# Side-chain swaps in an antibody against a DUF7149 protein

The target is a DUF7149 domain-containing protein from Staphylococcus pseudintermedius, possibly just one domain of it. The site is mostly helical, with some loop residues, and mixes charged and hydrophobic side chains.

Target sequence: MMSKEKLNTKAFQEIIAYYLNERLIYKNLEIKKVIITNGLSWFIIEAKEIEKYFFKNKNLIDLVTKFYNNQLSSNKTDFLYSEVIAPEIDKSIEKGITIAHFDLRHALKQGDKIEIKKII

Starting antibody Fv: VH: QVQLVQSGAEVKKPGASVKVSCKASGYTLSSHALSWVRQAPGQGIEWMGWIYPIVDYPNYAQKVQGRVTMTTDRSTSTAYMDLRSLRSDDTAVYYCARREGYDERTGYYSDSLDVWGQGTTVTVSS VL: DVVMTQSPLSLPVTLGQPASISCRSSQSLSTSKGYAYLNWFQQRPGQSPRRLIYKASNRASGVPDRFSGSGSGTDFTLKISRVEAEDVGFYYCMQTLDEPYTFGGGTKVEIK

Here is the predicted structure of the unmutated complex.
């Protein structure tokens, strides 16, 4: 589970892969933020941060594009997550990518539920 | 015991090609990217690129782009580096080296080279 | 490309005495977590390189504790607290921040 102590999780890898697929294959420029949440703990990354840290790595972008275009000899998503995206997440975190975090548990003493919503 | 065992020394003339092999044992070849580096006499070590064997995707350093082909054969657990149009300044010891990758115990990703082959001397002379 | 500069090029040492090798990068390799994308390798005479240090200060498995790495930003140091005869050879730093990955020019350690 994603936490301030462990950010590079499968959820983070999956949402970055999703963003890259939308941007590179579907040319979708409408995603402004990505959100990882269990309803109480929220991690928010602006698209500008993803562009800043991931798109300057031209080899990564080329590989991901070929992956989603079925131009590689394998289509295993575990490869994409663990061998391609996860290392770049580590480097992005260490280079200072901004990840906003808040925890609603202080505000939700009565056990209220918060719906997970995509923020655009 | 993870090992990378390379093919033997080669003597070539300018304009020829060389194909160096690197056999992996003690791990599954496709579980790690594999780098190639070279070390010329009196010069430092130069990174030539790496290949992701599971998807057969090479990433070449720009200095060798166009002259190098990196491939793998998973059935024999062997990687290959083919360098074409050899010049005298390609004389070097060529190494394959494994990218460390993800360590589940620590949660760290590392592009460091944790295991090296013994090296293959390629001599290019007239 | 990130340029890596090592000094000294040659380091004669007396057995049992300390040795120190410097590596400087053309751009910062440091992280906010106190480590860096900087590695050290040892190449004994006639052998392939082996890894000593990764992330600037972490010893690789099987590396004796007389080897230590330190530094941040653009300046890094490998120290051998007490040089032994088996420590003769070349030492290289390597950055893994950005491709192409680059090595320092090497430092030859030899016994006086």
């Amino acid at each position: 589970m994603m936490s301030k102590e462990k950010l590079n999780t499968k959820a983070f890898q999956e949402i970055i892969a999703y963003y890259l697929n939308e941007r590179l294959i579907y040319k979708n420029l409408e995603i402004k933020k990505v959100i990882i949440t269990n309803g109480l703990s929220w991690f928010i990354i602006e698209a500008k941060e993803i562009e800043k840290y991931f798109f300057k790595n031209k080899n990564l972008i080329d590989l991901v594009t070929k992956f989603y275009n079925n131009q590689l000899s394998s289509n295993k998503t575990d490869f994409l997550y663990s061998e391609v995206i996860a290392p770049e997440i580590d480097k992005s975190i260490e280079k200072g990518i901004t990840i906003a975090h808040f925890d609603l548990r202080h505000a939700l003493k009565q056990g209220d539920k918060i719906e997970i919503k995509k923020i655009i | 015991q993870v090992q990378l065992v390379q093919s033997g020394a080669e003597v070539k003339k300018p304009g020829a090609s060389v194909k160096v092999s690197c056999k992996a044992s003690g791990y599954t070849l496709s579980s790690h990217a594999l780098s190639w580096v070279r070390q010329a006499p009196g010069q430092g070590i130069e990174w030539m690129g790496w290949i992701y064997p599971i998807v057969d995707y090479p990433n070449y350093a720009q200095k060798v782009q166009g002259r190098v082909t990196m491939t793998t054969d998973r059935s024999t657990s062997t990687a290959y580096m083919d360098l074409r149009s050899l010049r005298s300044d390609d004389t070097a010891v060529y190494y394959c080296a494994r990218r460390e990758g993800y360590d589940e115990r620590t949660g760290y990703y590392s592009d460091s080279l944790d295991v090296w082959g013994q090296g293959t001397t390629v001599t290019v002379s007239s | 490309d990130v340029v890596m500069t090592q000094s000294p090029l040659s380091l004669p040492v007396t057995l049992g005495q300390p040795a120190s090798i410097s590596c400087r990068s053309s751009q910062s390799l440091s992280t906010s977590k106190g480590y860096a994308y900087l590695n050290w390798f040892q190449q004994r005479p006639g052998q392939s390189p082996r890894r000593l240090i990764y992330k600037a200060s972490n010893r690789a498995s099987g590396v004796p504790d007389r080897f230590s790495g330190s530094g941040s930003g653009t300046d890094f140091t490998l120290k051998i607290s007490r040089v032994e005869a088996e420590d003769v050879g070349f030492y290289y730093c390597m950055q893994t921040l950005d491709e192409p990955y680059t090595f320092g020019g090497g430092t030859k350690v030899e016994i006086k």

All structures and binding outcomes here are computed predictions, and none comes from an assay. Residues are numbered sequentially along each chain. Each mutant is compared with the working design, the best one so far.

## 1. Light-chain Lys33Thr

What does a short polar side chain do at this CDR-L1 position?

Result: The mutant comes out behind in the prediction. Lys33 forms a salt bridge with target Glu94, which threonine cannot do. That loss may matter in this setting, but the mutant has no reliable pose to confirm it.

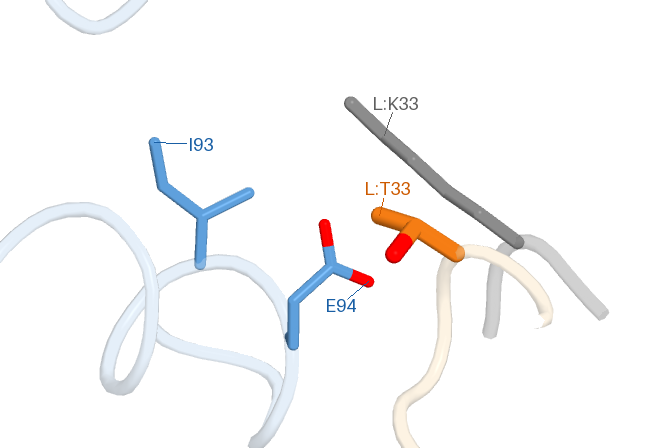
Light-chain Lys33Thr overlaid on the earlier pose, with the old side chain gray, the new one orange, and target Ile93 and Glu94 blue. Dashes in these pictures mark polar contacts in a single prediction; the discussion ignores those that don't recur across predictions.

## 2. Heavy-chain Tyr109Ile

Can isoleucine stand in for this CDR-H3 tyrosine?

Result: The prediction puts it far behind. Tyr109 rests against target Ala86, Pro87 and Asp90, and its backbone hydrogen-bonds to Asp90. The mutant cannot be placed confidently, but a broad ring plausibly covers this helical surface better than a branched chain.

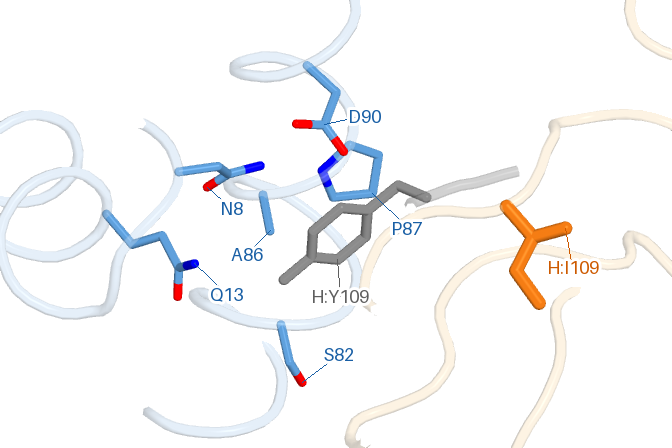
Heavy-chain Tyr109Ile near target Ala86, Pro87 and Asp90.

## 3. Heavy-chain Tyr57Phe

What happens when this CDR-H2 ring goes without its hydroxyl?

Result: It comes out behind in the prediction. Tyr57 hydrogen-bonds to target Asp62 and lies against Leu63, Lys66 and Leu72. Phenylalanine cannot make that bond, a likely cost, although its pose is uncertain.

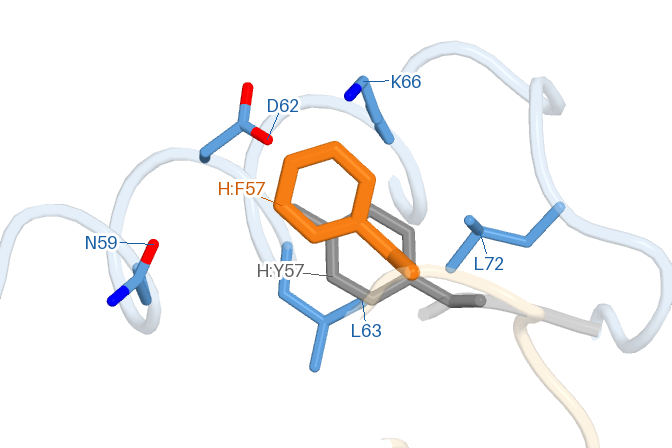
Heavy-chain Tyr57Phe with target Asp62, Leu63, Lys66 and Leu72.

## 4. Light-chain Asp98Gln

How does a neutral amide fare here in CDR-L3?

Result: This swap lands far behind in the prediction. Asp98 forms a salt bridge with target Lys95. No trustworthy pose emerges for glutamine, but losing the charge pair is a reasonable explanation.

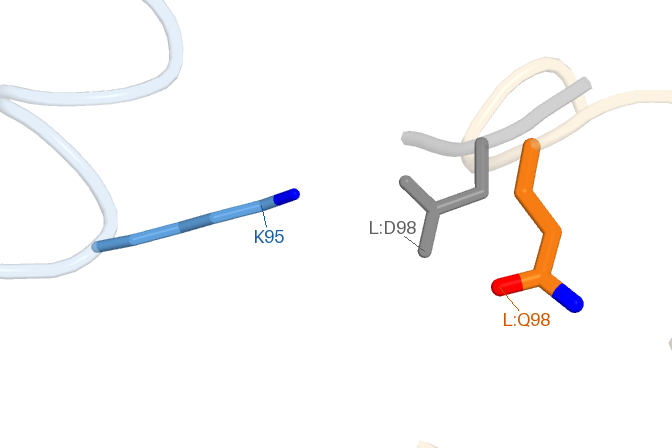
Light-chain Asp98Gln beside target Lys95.

## 5. Light-chain Asp98Glu

What about a longer acid at the same position?

Result: Glutamate comes out behind in the prediction, though by less than glutamine. Whether it reaches target Lys95 is unresolved. Together, the two swaps suggest that both the charge and the short reach of aspartate matter.

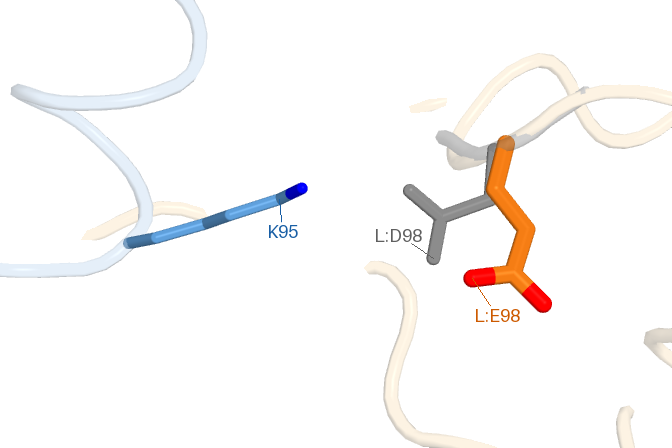
Light-chain Asp98Glu overlaid on the earlier pose, with target Lys95.

## 6. Heavy-chain Arg99Lys and Tyr109Gly, light-chain Leu97Tyr

How do two CDR-H3 swaps combine with one in CDR-L3?

Result: The trio falls far behind in the prediction, so the starting sequence remains the working design. Arg99 holds target Glu83 through a salt bridge and a bond to its backbone, Tyr109 covers target Ala86 and Pro87, and Leu97 touches target Lys95. Glycine removes a whole ring, lysine offers fewer hydrogen-bond donors, and tyrosine adds bulk. The mutant has no dependable pose, and no single swap can be blamed.

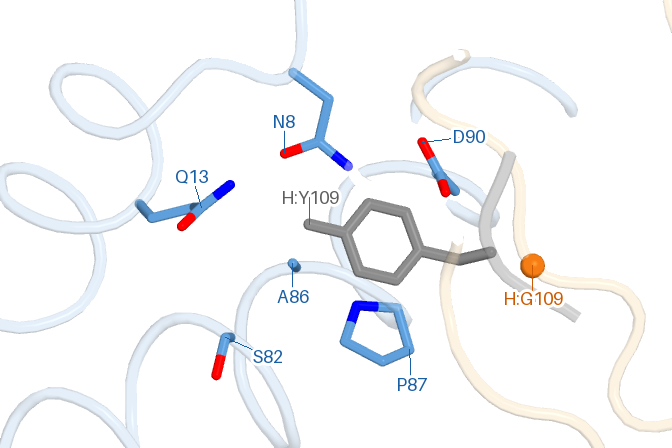
Heavy-chain Tyr109Gly near target Ala86, Pro87 and Asp90.

## 7. Heavy-chain Ile54Gln and Asp111Tyr, light-chain Thr31Gly

What follows from changing CDR-H2, CDR-H3 and CDR-L1 at once?

Result: This mutant comes out ahead in the prediction and becomes the working design. Gln54 lies against target Phe79, as isoleucine does. Tyr111 trades a salt bridge with target Lys91 for packing against Pro87 and Lys91, plus hydrogen bonds to Glu88 and the Pro87 backbone. Gly31 gives up threonine's hydrogen bond to target Glu94 and only grazes it.

Nearby, light-chain Ser32 gains a backbone-to-backbone bond with target Glu94, and heavy-chain Asp56 a bond to target Ser73. Glycine may let its loop settle differently, but the credit belongs to the combination.

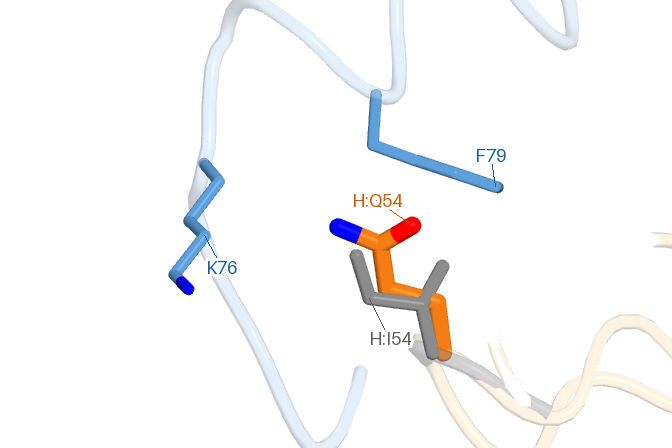
Heavy-chain Ile54Gln with target Lys76 and Phe79.

## 8. Light-chain Lys33Ala

How does trimming this CDR-L1 lysine to a methyl group turn out?

Result: Alanine moves ahead in the prediction and is kept. By this stage Lys33 has no salt bridge and simply leans on target Ile93 and Glu94. Alanine retains the Ile93 contact, while the backbone of light-chain Gly31 gains a bond to Glu94. Light-chain Tyr35 also reaches target Asp90, and heavy-chain Tyr57 bonds to the backbone of target Asn59.

An unpaired lysine may be dispensable, which would fit the contrast with threonine, tried while the bridge is present.

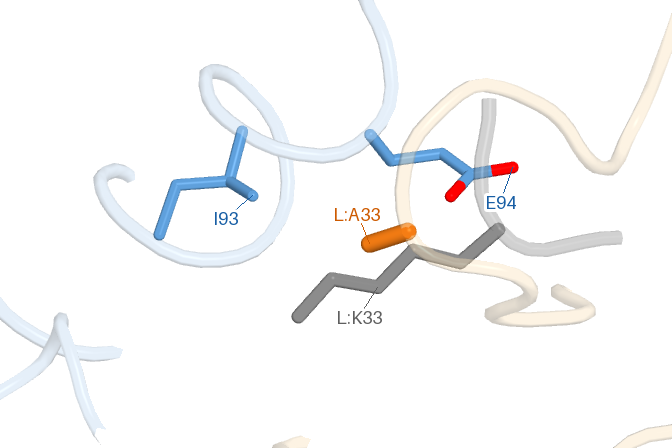
Light-chain Lys33Ala beside target Ile93 and Glu94.

## 9. Heavy-chain Gln54Met

What does a nonpolar chain of similar length do in CDR-H2?

Result: It comes out about level in the prediction, and glutamine stays. Methionine keeps the contact with target Phe79 and adds Ser74 and Lys76, yet the wider footprint brings no predicted advantage.

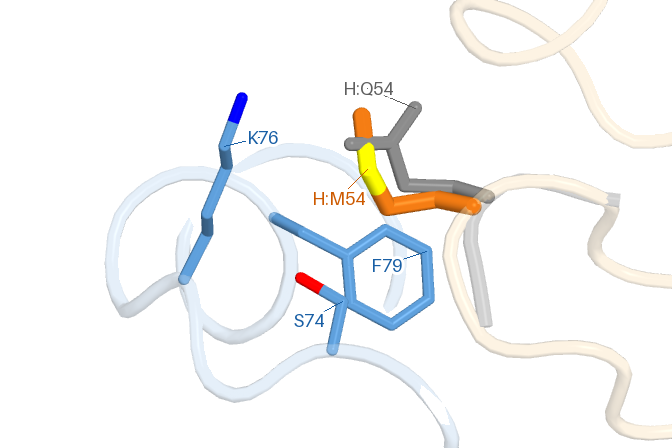
Heavy-chain Gln54Met with target Ser74, Lys76 and Phe79.

## 10. Light-chain Leu97Phe

Does an aromatic ring suit this CDR-L3 position?

Result: The prediction places it behind, so leucine stays. Both residues touch target Lys95 and bond to Lys91 through their backbone. Elsewhere, heavy-chain Tyr111 gains a bond to the target Pro87 backbone, but heavy-chain Asp56 and Tyr57 and light-chain Tyr35 lose packing against target Ser73, Leu72 and Asp90, respectively. The larger ring may shift how the whole antibody sits.

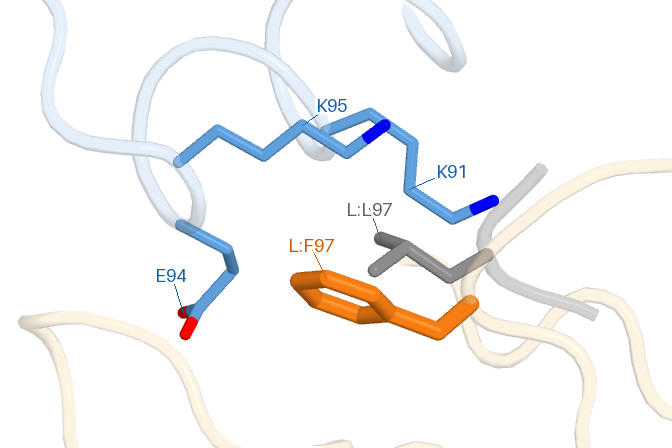
Light-chain Leu97Phe with target Lys91, Glu94 and Lys95.

## 11. Light-chain Gly31Asn

What if this CDR-L1 glycine gains a polar side chain?

Result: The mutant drops far behind in the prediction, and glycine remains. Gly31 bonds to target Glu94 through its backbone. Asparagine may crowd that close approach or alter the loop's shape, though no reliable pose shows this.

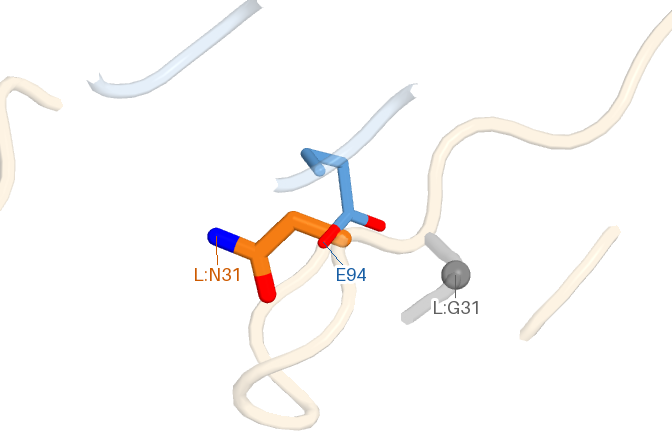
Light-chain Gly31Asn overlaid on the earlier pose, with target Glu94.

## 12. Heavy-chain Tyr111Asp

How does the original CDR-H3 aspartate fare now?

Result: It comes out ahead in the prediction and is carried forward. The salt bridge with target Lys91 returns, replacing tyrosine's packing and its bond to Glu88, and light-chain Leu97 now also rests against Lys91. Heavy-chain Tyr52 loses a bond to the target Glu83 backbone and contact with Val84, while light-chain Tyr35 leaves target Asp90.

The charge pair appears to outweigh these losses. This suggests that the gain in mutant 7 comes from one or both of its other swaps.

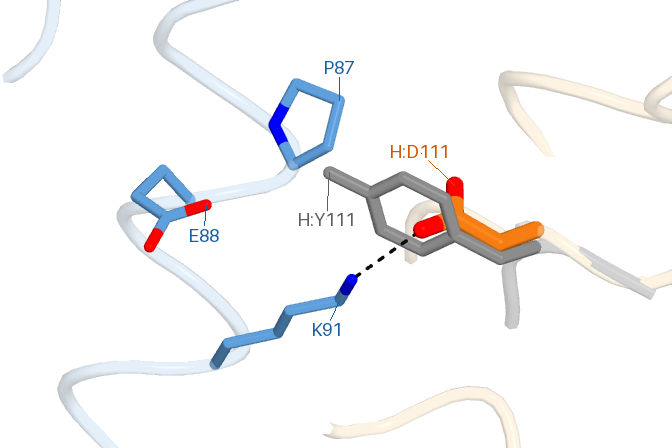
Heavy-chain Tyr111Asp with target Pro87, Glu88 and Lys91.

## 13. Heavy-chain Gln54Met

What does this CDR-H2 swap do in the updated working design?

Result: This time it finishes far behind in the prediction and is dropped. Methionine again adds target Ser74 and Lys76 to the Phe79 contact. Heavy-chain Tyr102 gains contacts with target Gln13 and Ala86, and light-chain Leu97 a backbone bond to target Lys91. However, heavy-chain Asp56 lets go of target Ser73, and heavy-chain Tyr57 loses its bond to the target Asn59 backbone. Since methionine's own contacts match those in mutant 9, disturbed neighbors may explain the difference.

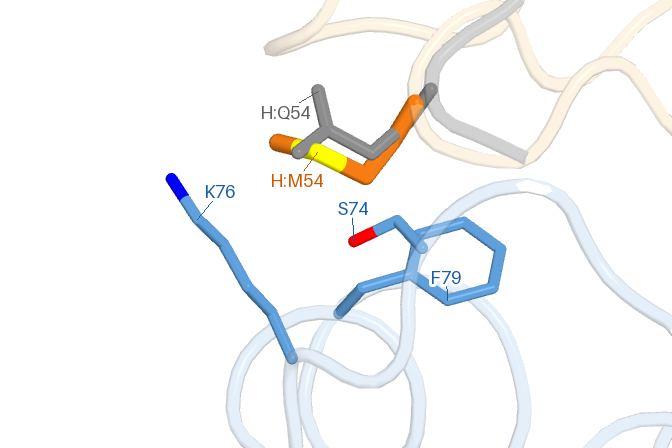
Heavy-chain Gln54Met beside target Ser74, Lys76 and Phe79.

## 14. Light-chain Tyr101Thr

Can a smaller hydroxyl-bearing residue serve here in CDR-L3?

Result: Threonine comes out far behind in the prediction, so tyrosine stays. Tyr101 hydrogen-bonds to target Lys91, whereas threonine makes no lasting contact, probably because it is too short. Heavy-chain Tyr52 regains its Glu83 bond and Val84 contact on the target, but heavy-chain Tyr57 loses target Lys66.

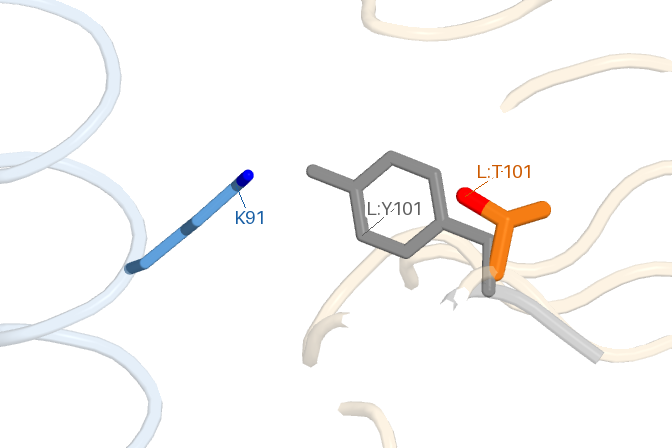
Light-chain Tyr101Thr with target Lys91.

## 15. Heavy-chain His32Ala, Gln54Met and Gly107Ser

What comes of one swap in each heavy-chain CDR?

Result: The prediction is roughly a tie, and the working design stands. Ala32 brushes target Glu83, where histidine has no consistent contact, and Ser107 loses glycine's faint touch on target Lys6. Met54 again meets target Ser74, Lys76 and Phe79. The other swaps may offset methionine's cost, but these contacts do not show how.

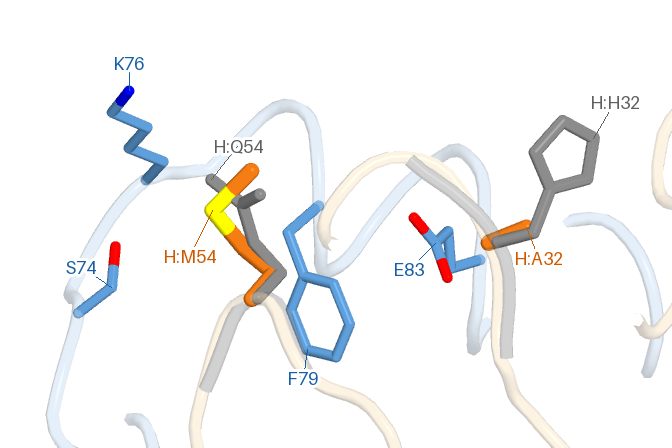
Heavy-chain Gln54Met and His32Ala with target Ser74, Lys76, Phe79 and Glu83.

## The final design

The best design overall is mutant 12, which carries heavy-chain Ile54Gln and light-chain Thr31Gly and Lys33Ala. It comes out far ahead of the start in the prediction, with moderate confidence in its modelled interface.

Final sequence: VH: QVQLVQSGAEVKKPGASVKVSCKASGYTLSSHALSWVRQAPGQGIEWMGWIYPQVDYPNYAQKVQGRVTMTTDRSTSTAYMDLRSLRSDDTAVYYCARREGYDERTGYYSDSLDVWGQGTTVTVSS VL: DVVMTQSPLSLPVTLGQPASISCRSSQSLSGSAGYAYLNWFQQRPGQSPRRLIYKASNRASGVPDRFSGSGSGTDFTLKISRVEAEDVGFYYCMQTLDEPYTFGGGTKVEIK

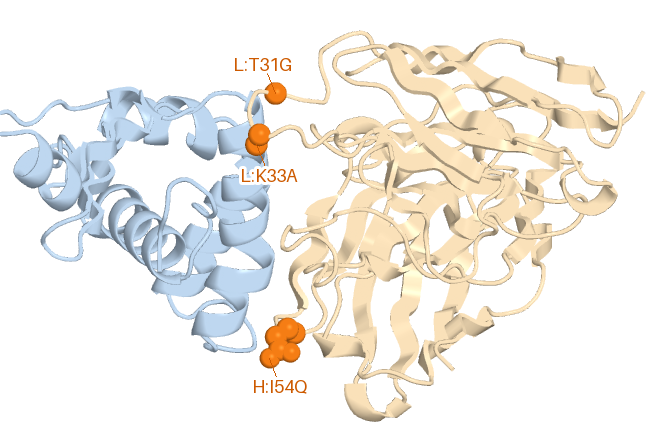
The final complex, with the target pale blue, the antibody pale orange, and side chains that differ from the start as orange spheres.

## What this target wants

The predictions favor short acids facing the target's lysines: heavy-chain Asp111 at Lys91 and light-chain Asp98 at Lys95. They also favor tyrosine at heavy-chain 57 and light-chain 101, bonding to target Asp62 and Lys91, and at heavy-chain 109, covering target Ala86 and Pro87. Heavy-chain Arg99 pairs with target Glu83, and heavy-chain Tyr52 and Val55 cover target Phe79, though none of these three is tested alone.

Near target Ile93 and Glu94, the predictions prefer small residues, with glycine at light-chain 31 and, alongside it, alanine at 33. They argue against asparagine at light-chain 31, phenylalanine at light-chain 97, and replacing the favored tyrosines or aspartates. At heavy-chain 54 they support keeping glutamine, since methionine touches more of the target yet never comes out ahead.